Target, an Hpt domain-containing protein from a Gammaproteobacteria bacterium: MTEFSGGDDPILRELLPGYLARREEELKMLDEALKNKDFSTLRTIGHNLFGSGGAYGLIRVSELGRQLEVAAQQADSEEIQSTIQQMREFLSNLSI

Starting design, a 72-residue minibinder: SEFEFYDDPDTAELREKLMKRFRAFEKKNREELKGLSRSEKLDLFLDDLEKNGYMKFESRFQRLFYKQMLNQ

Co-folded model of the target and the binder:
Amino acid sequence: MTEFSGGDDPILRELLPGYLARREEELKMLDEALKNKDFSTLRTIGHNLFGSGGAYGLIRVSELGRQLEVAAQQADSEEIQSTIQQMREFLSNLSI
Amino acid sequence: SEFEFYDDPDTAELREKLMKRFRAFEKKNREELKGLSRSEKLDLFLDDLEKNGYMKFESRFQRLFYKQMLNQ
């Protein structure tokens, strides 16, 4: 069983539903932080998404996390908004 | 740093679960691991996870992140 059936990882499979649910809730925090121009919070969330996305094998979450972190460091509200929408779209396609 | 550990619940949960497996791996393989550094033991552990189908590292970044997370 070098490769998991259907691409599943037993360790990650157990944890992934909770991880994704927390990402759905986190979208609200991202929207609020951007509204308040709280770039420090956005940077921290982005950094955590980069790490945890990579750890959970969700490369797109990791990529969006890095993108968010960089945009927050630059106070680039348009890029932050775009990144949040890309995350929302990605999670919407997974939660079906 | 690239692999900075945060007190993030998602990372902590994964770390705790993997650490339990690492300790079991060390216990089962005590003689084979004797004299190896923690870094060397972790490399063997991560290889073992992948070889035995418990995990498939999608990227070298993911594998390095796991190694750093467990080397805390």

All structures and outcomes here were computed, so statements about binding are predictions with no affinity measurement behind them.

## Step 1: positions 50 and 53

E50→P + G53→S left predicted binding essentially unchanged. The binder's position 50, in helix 2, made no lasting target contact with either side chain, and loop residue G53 had only grazed the target's P10. The pose shifted: binder E13 lost its salt bridge to target R22, while binder F61 and F65 met target I59 and F50, respectively. The starting design remained the running best.

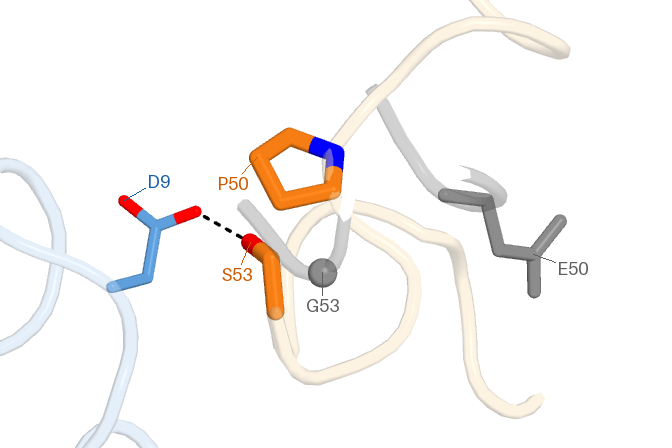
G53→S + E50→P near target D9, with the old binder laid onto the new pose, old side chains in gray, new ones in orange and target residues in blue. Here and below, any dashes link polar atoms that lie close in one sampled model; the description keeps to bonds found in a majority of the models.

## Step 2: positions 10, 13 and 17

With D10→H + E13→F + K17→V, the modelled interface deteriorated sharply. On the binder's helix 1, D10 had formed salt bridges with target R22 and R23, E13 with R22, and K17 with target E14. The variant gave up all these pairings, could not be placed reliably and was dropped. Lost charge complementarity was a likely cause, though no single substitution could be blamed.

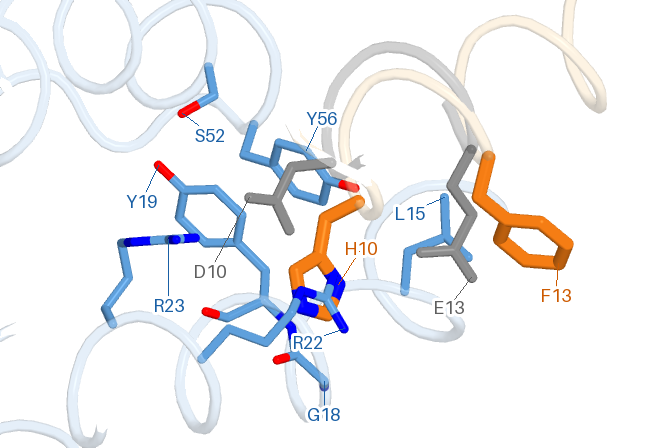
D10→H + E13→F laid onto the earlier pose, near target L15, Y19, R22 and R23.

## Step 3: positions 2, 8 and 53

E2→A + D8→Q + G53→A was computed to be roughly neutral. The binder adopted a different pose, in which A53 lay against target S52, Q8 lacked the contact D8 had made with target N48, and A2 lost a faint touch on target F50. The rearrangement brought no clear gain, and the running best stood.

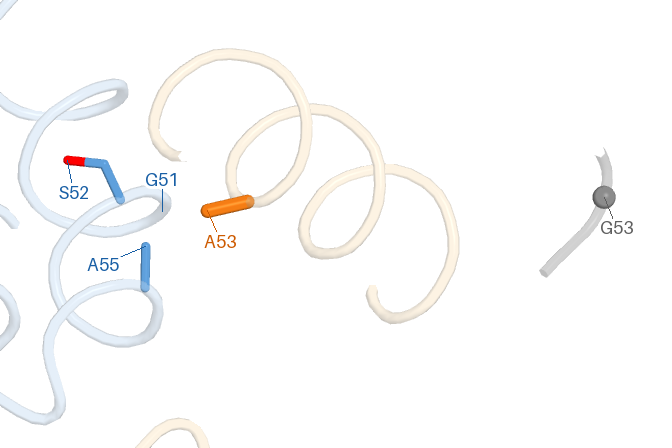
G53→A near target G51, S52 and A55, with the old binder laid onto the new pose.

## Step 4: positions 10, 13 and 14

The D10→W + E13→Q + L14→K variant was predicted to bind far more weakly. Binder L14 had nestled among the target's L12, L15, A55 and Y56, a largely nonpolar patch ill suited to a charged lysine. The acids facing the target's arginines also disappeared. Either loss might explain why no dependable pose emerged, and the variant was discarded.

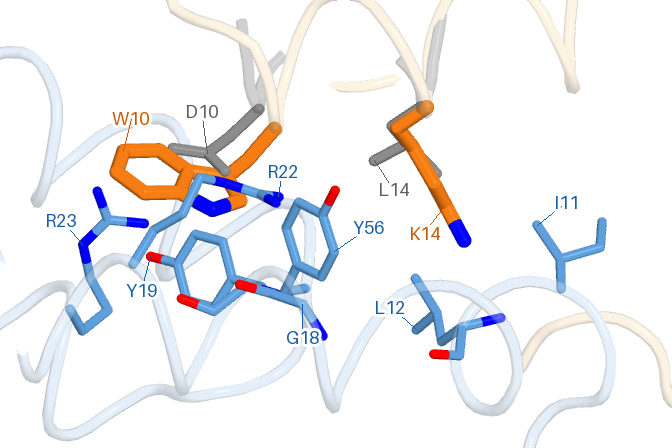
D10→W + L14→K laid onto the earlier pose, near target L12, R22, R23 and Y56.

## Step 5: positions 2, 58 and 61

E2→R + E58→D + F61→W made little difference to predicted binding. In the binder's helix 3, W61 rested on target G54, whereas F61 had rested on target F50. Binder D58 gained a hydrogen bond to target S5, but F65 lost touch with target G51, and R2 found no partner. Gains and losses may have cancelled, and nothing was carried forward.

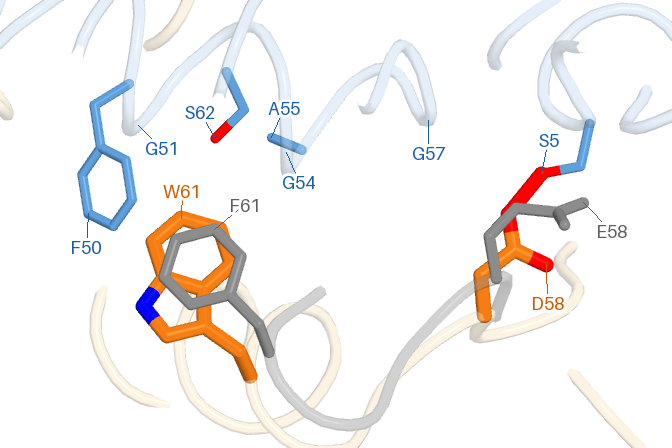
F61→W + E58→D with target S5, F50, G54 and S62.

## Step 6: position 18

The modelled interface was about as good with L18→W as without it. Both side chains leaned on the target's I11, so the larger ring recruited no new partner. A salt bridge appeared between binder R21 and target D9, but the running best did not change.

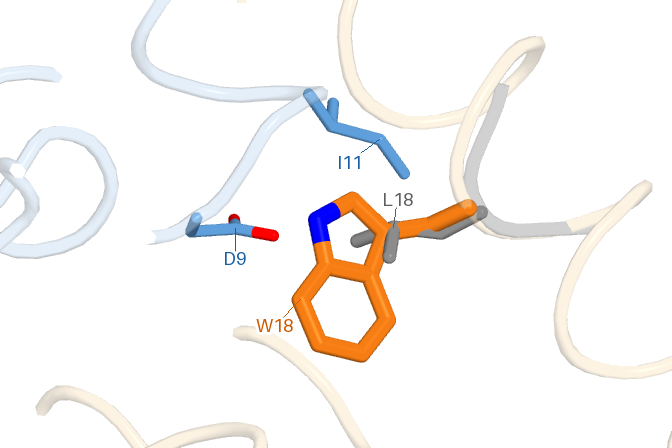
L18→W beside target D9 and I11.

## Step 7: position 10

D10→A was expected to hurt. Besides pairing with target R22 and R23, the binder's aspartate had lain against target Y19 and made a backbone hydrogen bond with target Y56. With alanine, the binder's placement became uncertain. This lone substitution, which was not kept, suggested that the carboxylate helped anchor helix 1.

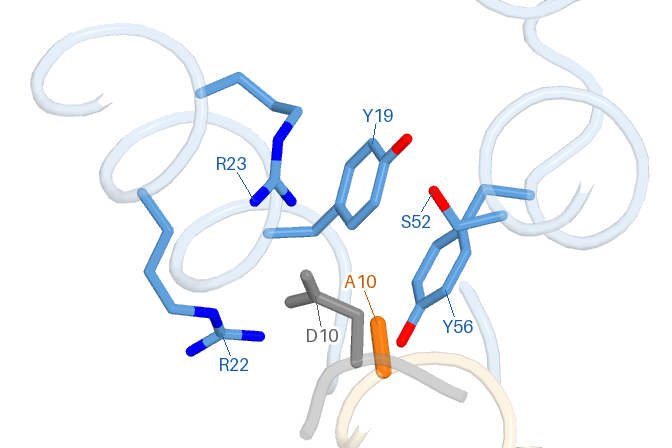
D10→A with target Y19, R22, R23 and Y56.

## Step 8: position 11

T11→I was predicted to bind better and became the running best. The binder's threonine had only brushed target S52, whereas isoleucine settled against it, probably because the longer, nonpolar branch filled the space more fully. Elsewhere, binder F5 gained contact with target H47 and G51, and binder D10 drew against target Y56.

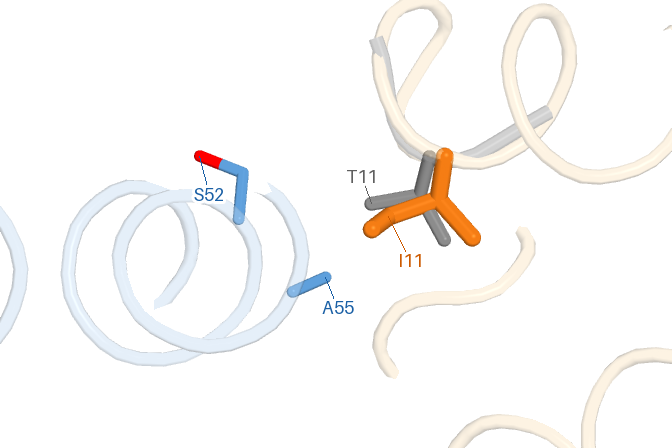
T11→I beside target S52 and A55.

## Step 9: positions 5, 14 and 58

F5→M + L14→F + E58→A was computed to be strongly unfavorable and was set aside. Binder M5 lost the hold F5 had on target H47 and G51, and A58 could not reproduce the hydrogen bond E58 now made to target S5. Binder F14 reached target I11 and L12 but left Y56, while binder E13 parted from target R22. The bulkier ring may have displaced helix 1, although its effect was not isolated.

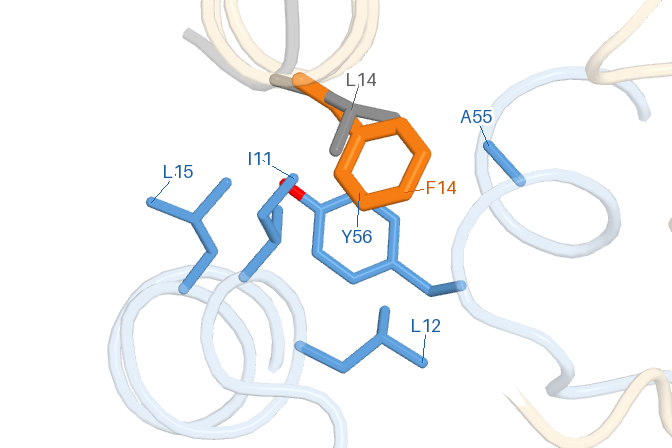
L14→F among target I11, L12, L15, A55 and Y56.

## Step 10: position 55

Predicted binding hardly moved with M55→I. The binder's loop methionine had touched target D9, I11 and L12, while isoleucine kept only D9, and binder F5 left target H47 and G51. These contacts were apparently dispensable here, but with no gain the running best retained M55.

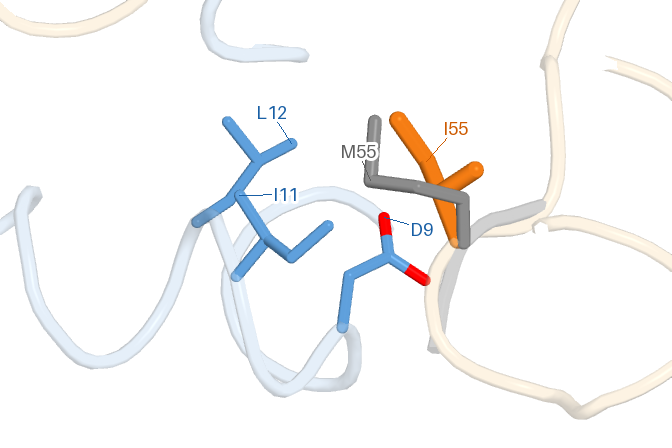
M55→I near target D9, I11 and L12.

## Step 11: position 10

The design carrying D10→E was predicted to bind more weakly. The binder's glutamate preserved the salt bridges to target R22 and R23 and the backbone hydrogen bond with target Y56, but its side chain lay against R23 instead of Y56. Together with the alanine result, this suggested that the site needed both the negative charge and the short reach of aspartate. D10 stayed.

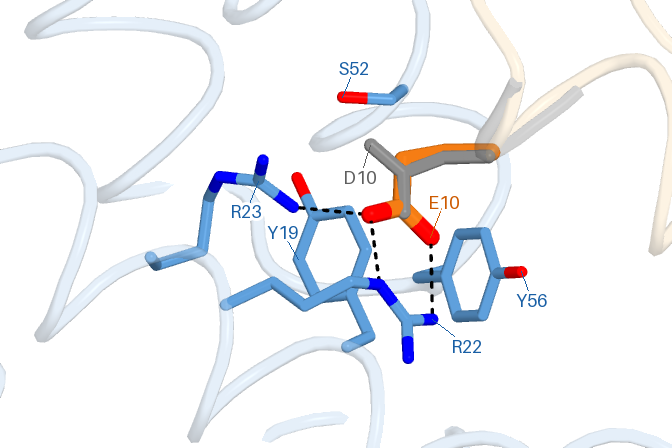
D10→E with target Y19, R22, R23 and Y56.

## Step 12: position 11

I11→Q in the binder was expected to hurt considerably. Where isoleucine had sat firmly against target S52, glutamine merely skimmed G51 and S52, and binder F5 lost target G51. A flexible, polar amide with no hydrogen-bond partner was probably a poor replacement for a compact hydrocarbon, and I11 was retained.

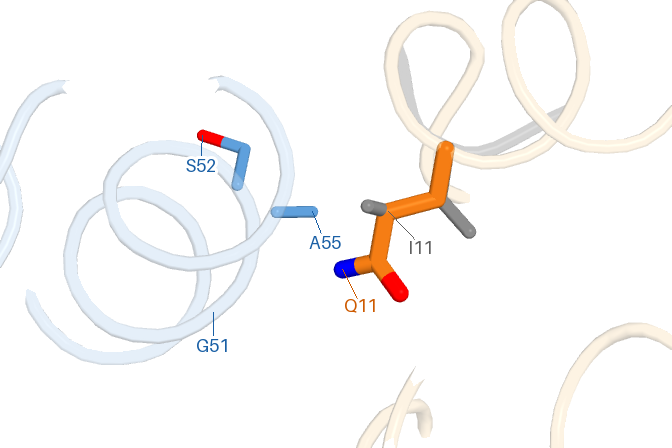
I11→Q beside target G51, S52 and A55.

## Step 13: positions 11 and 55

Under I11→Q + M55→F, the modelled interface deteriorated markedly. Binder Q11 now lay against target G51 and S52, so contact alone seemed insufficient there. Binder F55 touched target D9 and L12 but missed the target's I11, and binder F5 left target H47 and G51. Glutamine had already been costly by itself, and phenylalanine did not rescue it. Neither was kept.

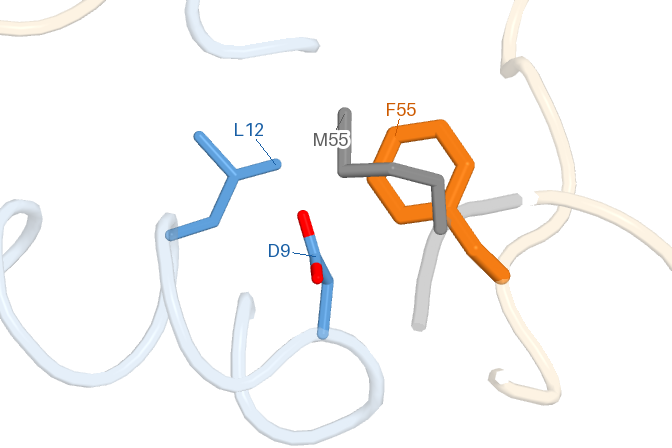
M55→F near target D9 and L12, with the old binder laid onto the new pose.

## Step 14: positions 58 and 65

E58→Q + F65→L was predicted to bind much more tightly, giving a new running best. Binder F65 had touched only target A55, but L65 fitted against G51, G54 and A55. Glycine and alanine leave a shallow surface on a helix, which leucine may have matched better than a rigid ring. Binder F3 also took over from F5, meeting target H47, F50 and G51. Binder Q58 gave up the hydrogen bond to target S5, so leucine offered the more visible explanation, though the substitutions were not separated.

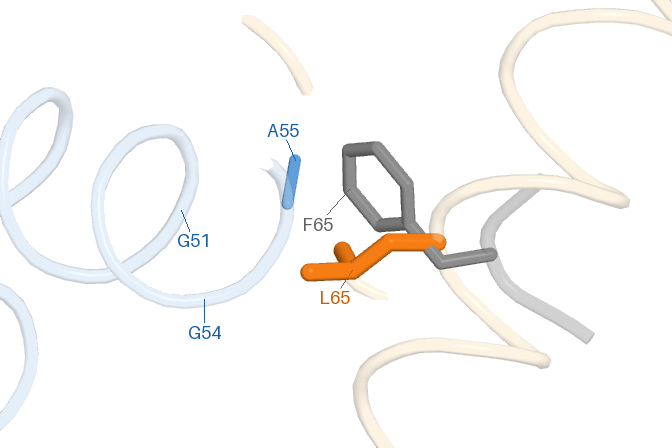
F65→L against target G51, G54 and A55.

## Step 15: positions 11, 39 and 62

For I11→V + S39→E + Q62→N, the prediction was much worse binding. Binder V11 still touched target S52, and position 39 remained out of contact. The shorter N62 hydrogen-bonded to the backbone of target G54 instead of A55, and binder F3 lost target H47, F50 and G51. Shortening the interface side chains may have disturbed the fit, and the set was rejected.

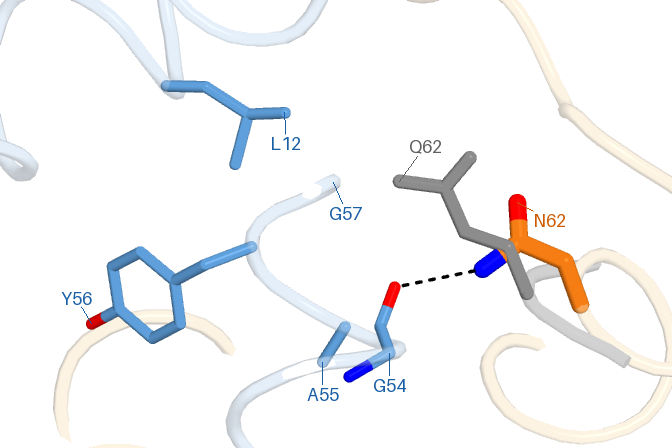
Q62→N near target G54, A55, Y56 and G57.

## Step 16: positions 17, 56 and 65

K17→H + K56→R + L65→T was computed to be highly unfavorable. Binder H17 stayed against target L15 but lacked the salt bridge to target E14, while R56 kept the backbone hydrogen bond with target D9. The smaller, more polar T65 reached only target A55, and binder F3 came away from the target. The losses at 17 and 65 were both plausible causes, and the running best held.

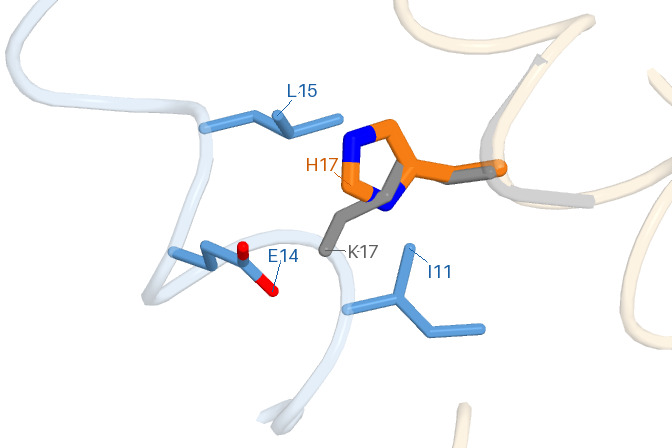
K17→H near target I11, E14 and L15.

## Step 17: positions 6, 15 and 66

Y6→K + R15→K + Y66→K was expected to hurt badly. Binder Y6 had spread across target T44, H47 and N48, and Y66 had touched target A55 and hydrogen-bonded to its backbone. Neither lysine held any contact, and binder position 15 had none before or after. Binder Q62 also lost its bond to A55. Removing the tyrosines probably did the damage, and both were retained.

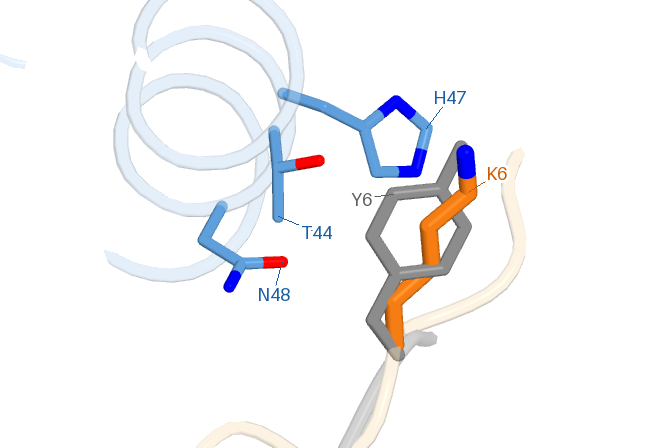
Y6→K near target T44, H47 and N48.

## Step 18: positions 4, 49 and 61

The modelled interface improved with E4→T + L49→A + F61→W, which became the running best. Binder W61 lay against target F50 and formed hydrogen bonds to its backbone and to target S62, something a phenylalanine ring cannot do. Binder T4 kept the backbone bond with target H47, and A49 made no contact. Binder R21 paired with target D9, while binder M55 and K56 left it. Tryptophan was a plausible contributor, but it had been part of a neutral set in step 5, so any benefit probably depended on context.

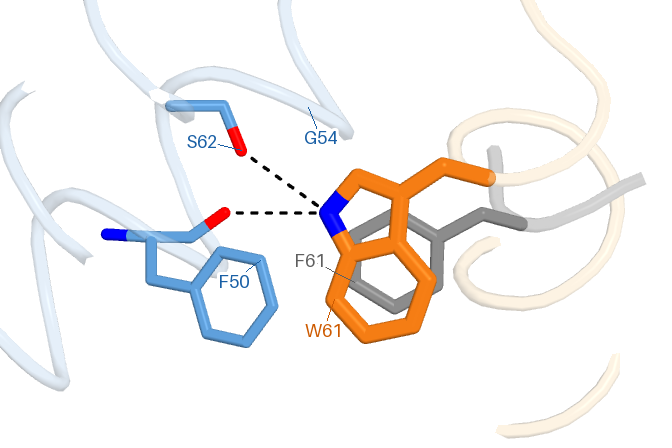
F61→W with target F50, G54 and S62.

## Step 19: positions 8 and 21

D8→A + R21→H was predicted to bind far worse, and was not adopted. Binder D8 had rested on target N48, while R21 had paired with target D9 and leaned on target I11. The variant found no trustworthy pose. Since D8 had been replaced without evident cost in step 3, the arginine was a reasonable suspect, but that step involved a different side chain and pose.

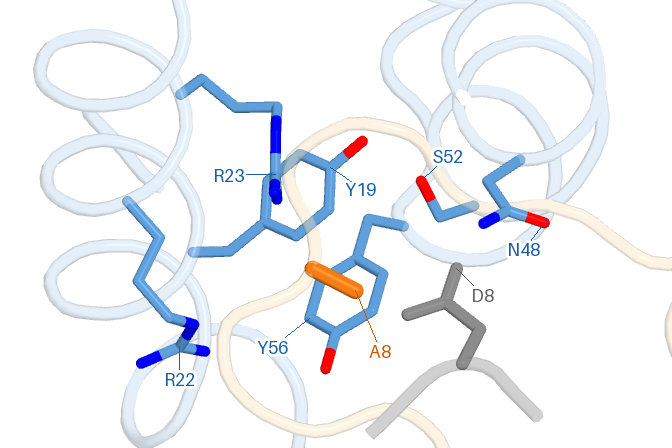
D8→A laid onto the earlier pose, with target N48, S52 and Y56 among the residues drawn.

## The final design

The overall best came from step 18 and carried E4→T + T11→I + L49→A + E58→Q + F61→W + F65→L. It was predicted to bind far better than the start, with a confidently modelled interface.

Final sequence: SEFTFYDDPDIAELREKLMKRFRAFEKKNREELKGLSRSEKLDLFLDDAEKNGYMKFQSRWQRLLYKQMLNQ

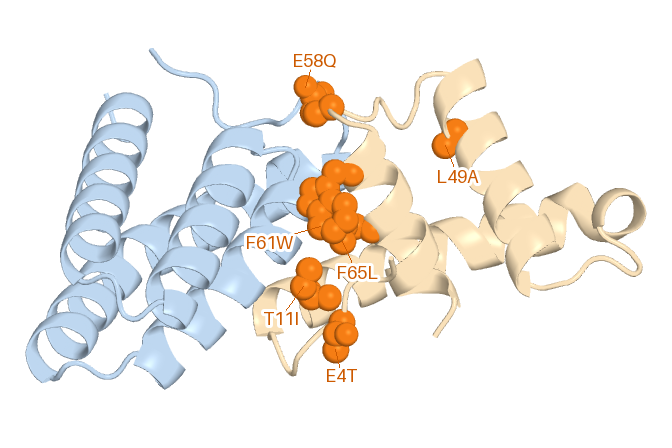
The whole final complex, with the target in pale blue, the binder in pale orange and side chains that differ from the start as orange spheres.

## What the predictions favored

The clearest preferences lay on the binder's helix 1: aspartate at 10, facing target R22 and R23, and isoleucine at 11, against target S52. Alanine or glutamate at 10, and glutamine at 11, were each computed to be unfavorable alone. Combined substitutions gave less direct support for leucine at 14 on the target's L15, A55 and Y56, and for E13, K17 and R21 opposite the target's R22, E14 and D9.

On the binder's helix 3, the favored design placed leucine at 65 over the target's small G51, G54 and A55. Around it, W61, Q62 and Y66 combined close packing with hydrogen bonds to the target's backbone. In the binder's N-terminal loop, aromatic F3 and Y6 covered the surface around target H47. These positions were never varied singly, so their individual contributions remained uncertain.

Extra bulk at binder position 18 and isoleucine at 55 offered no predicted gain. Overall, the predictions favored matched charges and well-fitted nonpolar side chains, and argued against stripping charges from helix 1, putting polar or charged residues at 11, 14 or 65, and trading the interface tyrosines for lysines.